The starting design was a 70-residue helical minibinder against a DUF1643 domain-containing protein from Bradyrhizobium.

Target sequence: MEAMKSAIISSCGLYRYDLRRDWDANLQPLVLGMLKPSKADHKIDDPTIVRGVYRAKTMNCGSLIVWNLGAGRATEPQDWMAMPDPIGPDNDRHIRDILTECKERNGIAVAGWGVYGDFMNRDLAAMEIAHTVQLPGSRGPVEQIPDDSVLKNTYYRVIDKPSASSGL

Starting design: MSNITPEQFEEVYQKALADAKSQLEDGKENGITAKDLDNFDLGMIAIQFGVSDEAIRKALMKRIKEELSK

A model of the two together, with the target as the first chain:
Amino acid sequence: MEAMKSAIISSCGLYRYDLRRDWDANLQPLVLGMLKPSKADHKIDDPTIVRGVYRAKTMNCGSLIVWNLGAGRATEPQDWMAMPDPIGPDNDRHIRDILTECKERNGIAVAGWGVYGDFMNRDLAAMEIAHTVQLPGSRGPVEQIPDDSVLKNTYYRVIDKPSASSGL
Amino acid sequence: MSNITPEQFEEVYQKALADAKSQLEDGKENGITAKDLDNFDLGMIAIQFGVSDEAIRKALMKRIKEELSK
């Protein structure tokens, strides 16, 4: 089934706060927190979103909802970090609304931002928002192994730690 | 670290590898190749197939990445 595509992009074009792909309203969403926006928008998928949609479908989800630690649109993490405001004035509000929706829809939340997520303490800020909206399983930033009982209603951190010599 | 037999690991590996190959086929027309599957994608696969132990998850991810590089 073809996905319906939407995004919330600031009027100045510098910030993408919310990106959605919807194909089955009867199924829970997969909610992905990433480091920063890719080039995808309300019309165009890029490789990141294609992979996210595939994963949502195989996890028996009916939609993909993407938010970011910082809403600033930049190609590389280093360029994003160099922006005057990499976060965006409305980003925390959008994060809160998306995570509240995830909780209400019994969605699966994943923290997927990797090693750069500690920039400006954004990983901590996002986890505090998740805790405030009472999203289950929001504790333990070092947990990379989900408990099977909490995967459905909790986010999981996939953090690429520097000490992993094999890349796995 | 959870105890897992070599047979149990191989079964999970074959399912996870098949899923990774299916993901590449799905993304083919959008230019997705094995190089685009990074630690995030491989980690999500491990979660999906119930691998809770970090060391086993990393071993699984490494084997998948090596196989896809051939």

The binder's first helix lay against target Val50, Tyr54 and Arg55. Its second helix set Phe40, Met44 and Ile47 on a hydrophobic patch that included target Leu32, Met59, Val110 and Tyr156. Binder Asp19 and Asp41 formed salt bridges with target Arg55 and Arg51, respectively. All structures and outcomes here were predicted computationally, not measured. Each trial modified the parent sequence, the best binder up to that point.

## Trial 1

Ser22Ala + Ser52Asp removed a hydroxyl hydrogen-bonded to target Tyr54 and changed a loop residue without steady contacts. Predicted binding was essentially unchanged, and the parent sequence stayed. Ala22 only grazed Tyr54 in a shifted pose, suggesting that the hydrogen bond was dispensable.

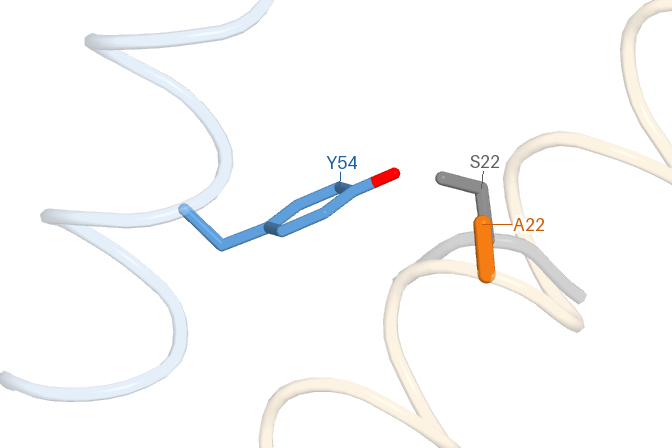
Ser22Ala beside target Tyr54, with the old side chain gray, the new one orange and the target blue. Here and below, any dashes link polar atoms that lie close in one sampled model; the text counts only contacts that most of the models share.

## Trial 2

Asn30Gly + Phe40Tyr + Asp41Glu + Glu54Asn changed residues touching target Val50 (Asn30), Leu32 and Gly112 (Phe40), and Arg51 (Asp41); Glu54 had no steady partner. The calculation strongly disfavored the variant and gave no reliable pose. Burying a hydroxyl in the hydrophobic patch may have contributed.

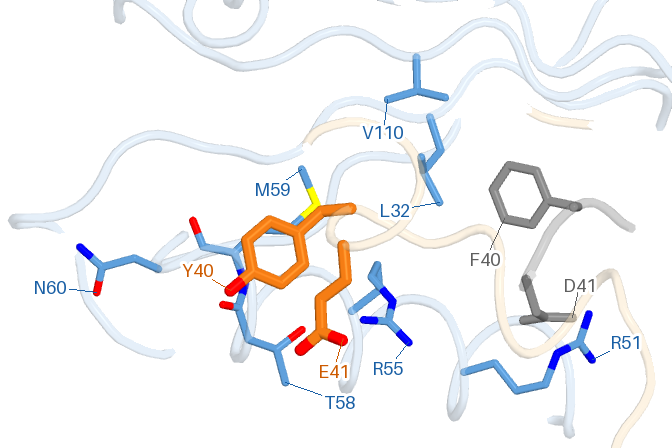
Phe40Tyr + Asp41Glu overlaid on the parent pose, near target Leu32, Arg51 and Val110.

## Trial 3

In Gln23Asp + Asn39Asp + Glu54Phe + Lys58Glu, only Gln23 had steady contacts, lying against target Tyr54 and hydrogen-bonding to Arg55. The variant was predicted to bind far worse, and its placement was uncertain. The shorter aspartate may have failed to reach those partners.

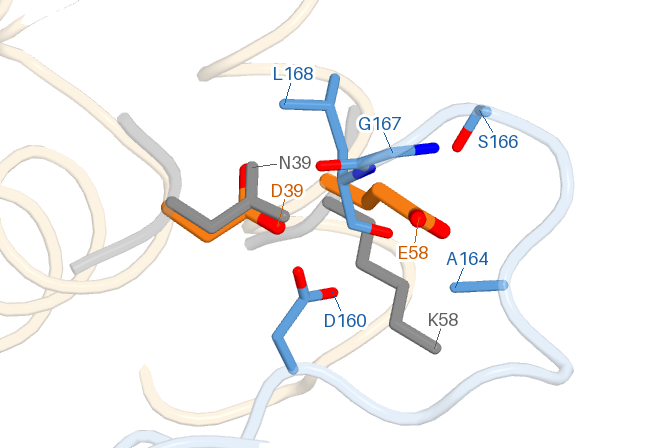
Asn39Asp + Lys58Glu overlaid on the parent pose, near target Asp160, Ala164 and Leu168.

## Trial 4

Ser22Ala + Asp41Phe gave up the hydrogen bond to target Tyr54 and the salt bridge to Arg51. The pair was predicted to boost binding and entered the parent sequence. Phe41 rested on target Arg51 and Gly52, and a shifted pose brought binder Met44 onto target Leu30. Since Ser22Ala had appeared in a neutral variant, the ring's packing was the likelier cause.

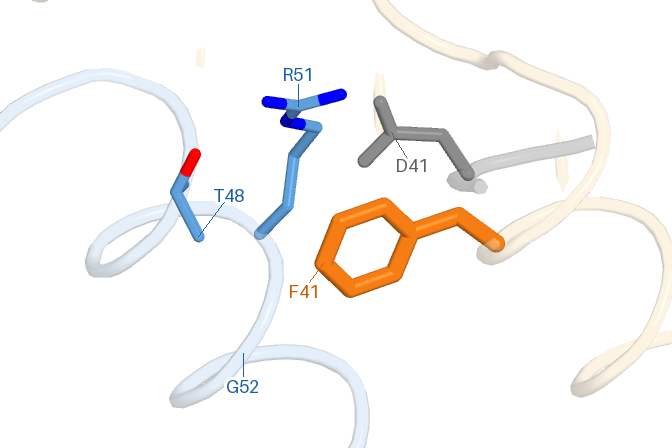
Asp41Phe beside target Thr48, Arg51 and Gly52.

## Trial 5

Asp19Lys + Asp38Asn + Ile45Lys + Ile47Thr replaced aspartates paired with target Arg55 and Arg51, and isoleucines touching Arg55, Tyr156 and Val158. The set was predicted to diminish binding sharply, leaving no dependable pose. Lysines near Arg55 plausibly replaced attraction with repulsion.

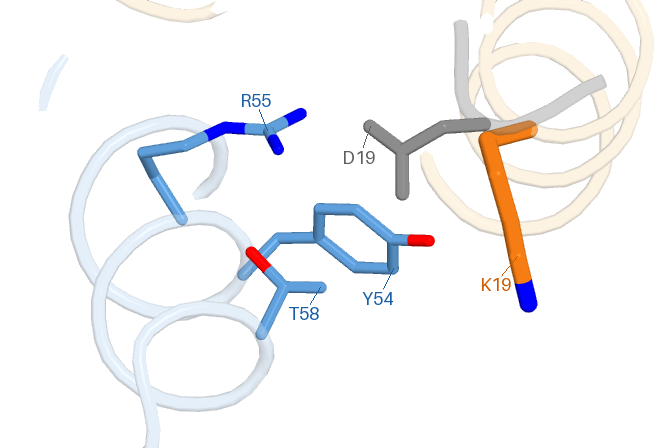
Asp19Lys overlaid on the parent pose, near target Tyr54, Arg55 and Thr58.

## Trial 6

Asp19Trp + Gly27Leu altered the first helix, where Asp19 paired with target Arg55 and Gly27 brushed Val50. The variant was heavily disfavored by the calculation and could not be placed confidently. The lost charge pair or crowding by either larger side chain could have been responsible.

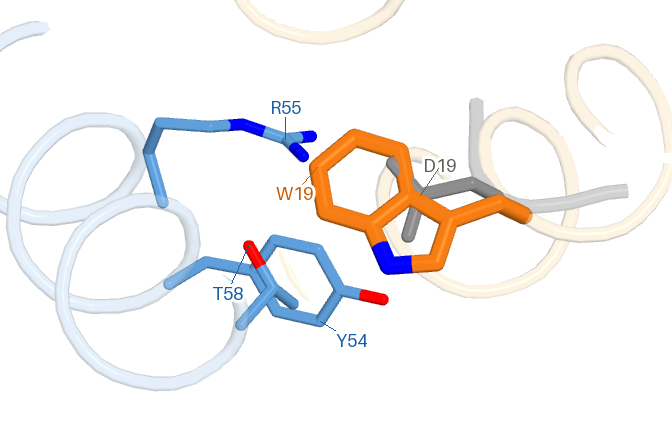
Asp19Trp overlaid on the parent pose, near target Tyr54, Arg55 and Thr58.

## Trial 7

Asp36Trp + Ile45Trp + Ile47Trp + Gln48Val changed a loop residue on target Arg51 and second-helix residues touching Arg55, Thr58, Met59, Tyr156 and Val158. This combination was predicted to bind much worse. No trustworthy pose emerged, perhaps because three tryptophans were too bulky for the existing interface.

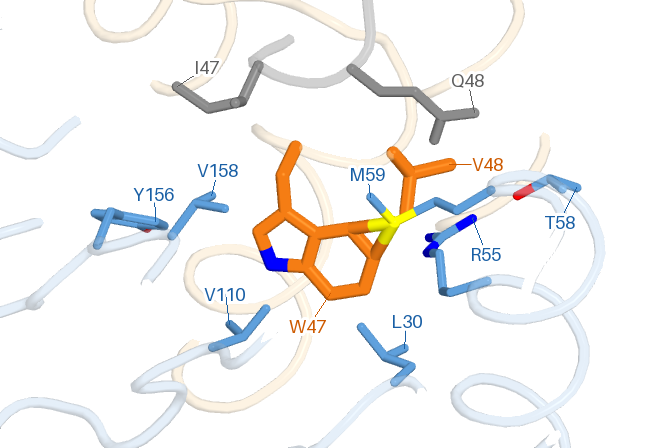
Ile47Trp + Gln48Val with target Arg55, Thr58, Met59 and Tyr156.

## Trial 8

Phe41Asp + Arg57Gln removed the ring on target Arg51 and Gly52, and a third-helix salt bridge to target Glu143. The calculation disfavored the pair. Asp41 regained its salt bridge with Arg51, but binder Asp36 lost hold of that arginine and Gln57 found no steady partner. Either substitution could have caused the decline.

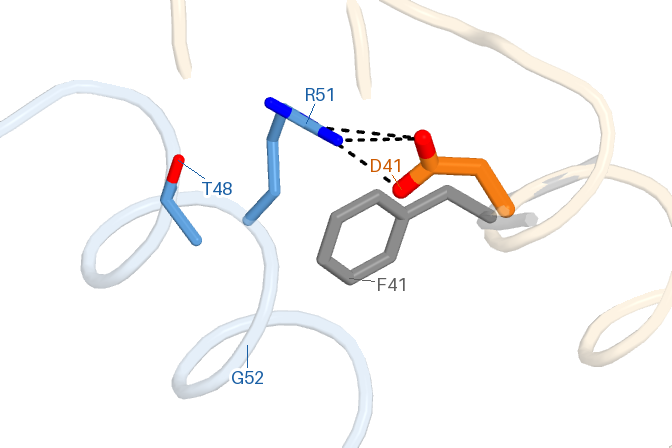
Phe41Asp beside target Thr48, Arg51 and Gly52.

## Trial 9

Asp36Thr + Asn39Lys + Ile47Tyr + Arg57His altered contacts with target Arg51 (Asp36), Pro146 and Asp147 (Asn39), Tyr156 and Val158 (Ile47), and Glu143 (Arg57). Together they were predicted to diminish binding greatly. Without a reliable pose, the contacts could not explain the loss.

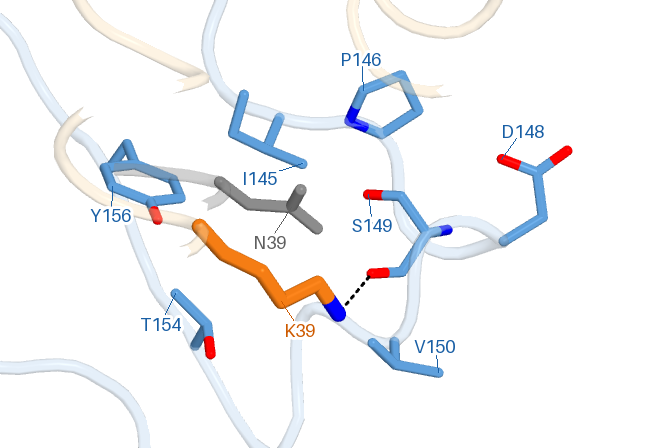
Asn39Lys with target Ile145, Pro146 and Asp148.

## Trial 10

Asp36Glu + Leu37Ala + Gln48Ala + Glu54Ala changed two loop residues beside target Arg51, a glutamine hydrogen-bonded to target Arg55 and Thr58, and a glutamate grazing target Gln144. The variant was predicted to bind far worse. Ala48 touched only target Met59, while Glu36 kept a backbone hydrogen bond to Arg51 but no longer lay against it. These losses may have outweighed the new contact between Ala54 and target Glu143.

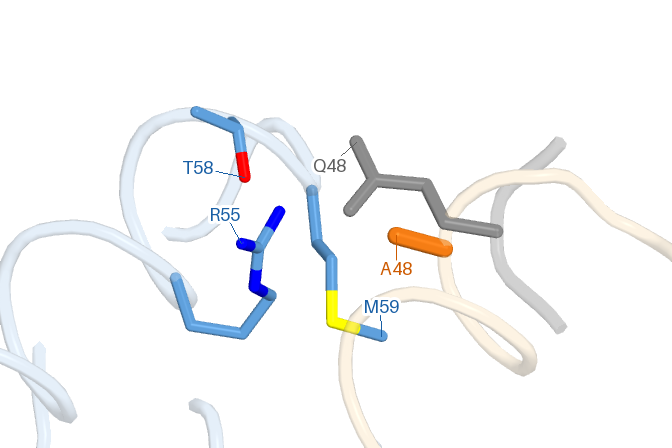
Gln48Ala beside target Arg55, Thr58 and Met59.

## Trial 11

The substitutions were Asp26Trp + Ala34Gln + Phe41Asp + Gln48Ala. Asp26 had touched target Tyr54, Phe41 had covered Arg51 and Gly52, and Gln48 had engaged Arg55, Thr58 and Met59; Ala34 had no steady contact. The calculation favored the variant, which became the parent sequence.

Trp26 spread across target Val50, Arg51 and Tyr54, Gln34 brushed Arg51, Asp41 restored its salt bridge, and Ala48 retained Met59. The broad indole ring offered a plausible source of the gain, since Phe41Asp and Gln48Ala had each appeared in disfavored variants, but no trial isolated it.

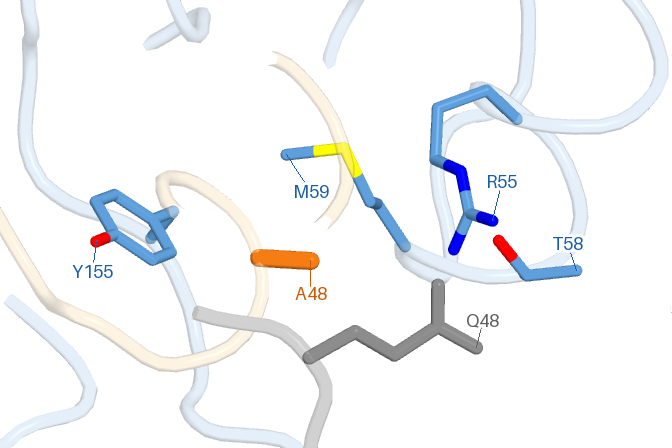
Gln48Ala beside target Arg55, Thr58, Met59 and Tyr155.

## Trial 12

Trp26Phe + Asp41Glu + Ala48Met + Glu54Phe changed the ring over target Val50, Arg51 and Tyr54, an acid paired with Arg51, the alanine on Met59, and an unengaged glutamate. The result was predicted to bind worse. Phe26 touched target Val50, Val53 and Tyr54, Glu41 switched to Arg55, Met48 met Arg55 and Met59, and Phe54 stayed free. Positions 26 and 41 had both let go of Arg51, a possible reason for the decline.

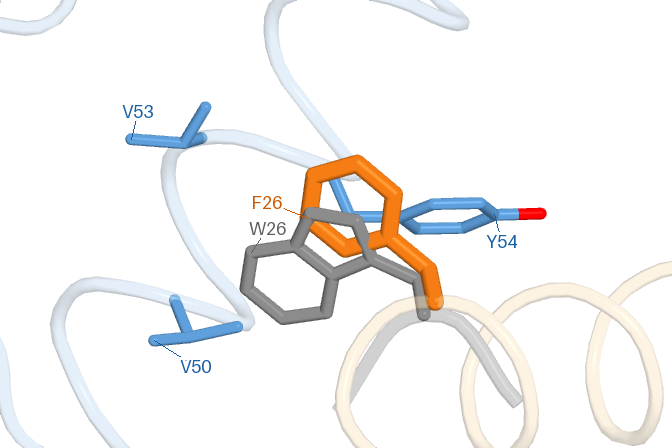
Trp26Phe near target Val50, Val53 and Tyr54, with the old binder overlaid on the new pose.

## Trial 13

In Ile32Leu + Gln34Asp + Gly50Trp + Glu54Phe, Ile32 had rested on target Val50 and Gln34 had grazed Arg51; the others lacked steady contacts. The calculation strongly disfavored the set and left its pose uncertain. Replacing a flexible loop glycine with tryptophan may have strained the binder's own fold.

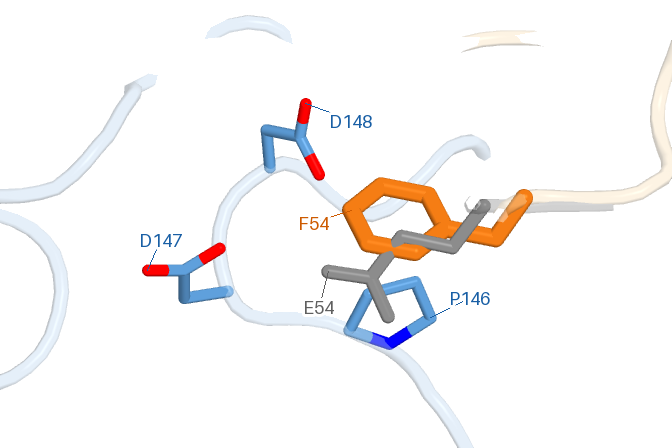
Glu54Phe overlaid on the parent pose, near target Pro146, Asp147 and Asp148.

## Trial 14

Glu54Phe + Arg57Gln changed two third-helix residues that had no steady target contacts at this stage. Predicted binding stayed about level, so neither was kept. Phe54 found no partner and Gln57 only skimmed target Val158, consistent with the lack of effect.

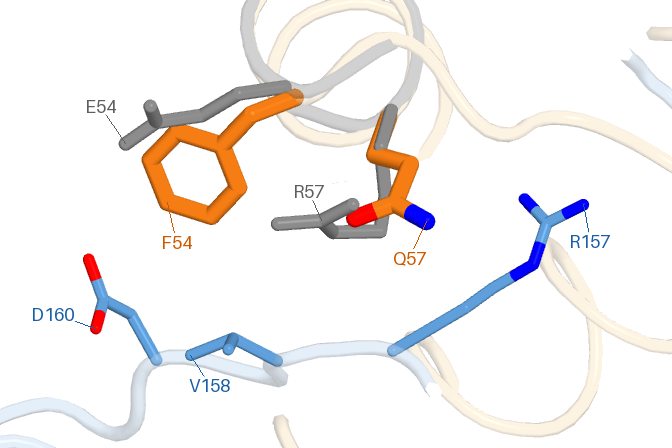
Glu54Phe + Arg57Gln near target Arg157, Val158 and Asp160, with the old binder overlaid on the new pose.

## Trial 15

Lys15Arg + Asp19Ser + Trp26Glu + Phe49Asp removed the salt bridge to target Arg55 and the ring over Val50, Arg51 and Tyr54; binder Lys15 and Phe49 had no steady target contacts. The set was predicted to diminish binding severely, and no reliable pose remained. Losing both first-helix anchors was a plausible cause, though a charge at position 49 might also have disturbed the fold.

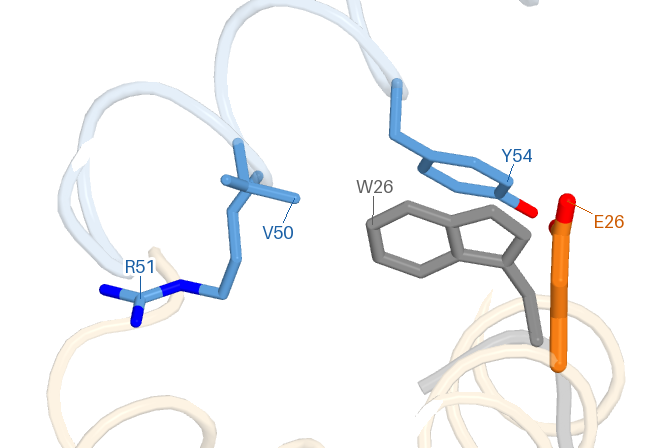
Trp26Glu overlaid on the parent pose, near target Val50, Arg51 and Tyr54.

## Trial 16

Thr33Glu + Ser52Thr + Glu54Phe + Arg57Gln changed two loop and two third-helix residues, none in steady contact with the target. The variant was predicted to bind better and became the parent sequence. In the shifted pose, Phe54 lay against target Arg157 and binder Gln34 settled onto target Arg51, while Glu33, Thr52 and Gln57 remained unengaged. Because Glu54Phe + Arg57Gln alone had been neutral, one or both loop substitutions probably mattered, perhaps by adjusting how the helices sat.

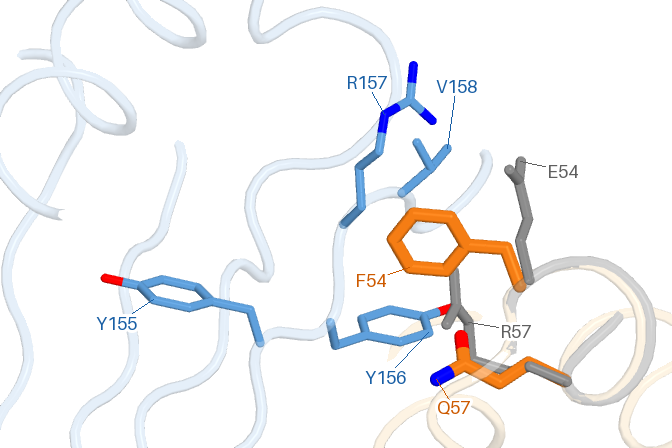
Glu54Phe + Arg57Gln near target Tyr156, Arg157 and Val158, with the old binder overlaid on the new pose.

## The final design

The best design came from trial 16 and was predicted to bind far better than the start. It carried Ser22Ala + Asp26Trp + Thr33Glu + Ala34Gln + Gln48Ala + Ser52Thr + Glu54Phe + Arg57Gln, with position 41 back at aspartate.

Final sequence: MSNITPEQFEEVYQKALADAKAQLEWGKENGIEQKDLDNFDLGMIAIAFGVTDFAIQKALMKRIKEELSK

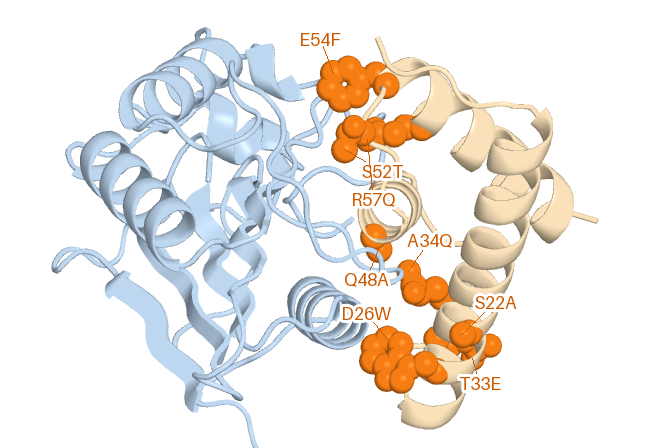
The final complex, with the target pale blue, the binder pale orange and side chains differing from the start as orange spheres.

## What this target wants

The predictions favored a binder that covered the target helix bearing Val50, Arg51, Tyr54 and Arg55 with both nonpolar surface and negative charge. Arginine suits this mix, offering a chain and flat face for packing as well as a charge for pairing. On the binder, that meant a large aromatic at 26, a hydrogen-bonding glutamine at 23, and aspartates at 19, 38 and 41, although phenylalanine also served at 41 in an earlier parent.

Hydrophobic binder residues Phe40, Met44 and Ile47 covered the target patch around Leu30, Leu32, Met59, Val110 and Tyr156. Alanine sufficed at binder position 48 in designs carrying Trp26, and Phe54 reached target Arg157 when accompanied by the loop changes.

The calculation disfavored variants that removed Asp19 or Trp26, placed lysines near target Arg55, or put bulkier or more polar residues on the second helix's hydrophobic face. These substitutions always came in combinations, so they mark risks to avoid without establishing the cost of each.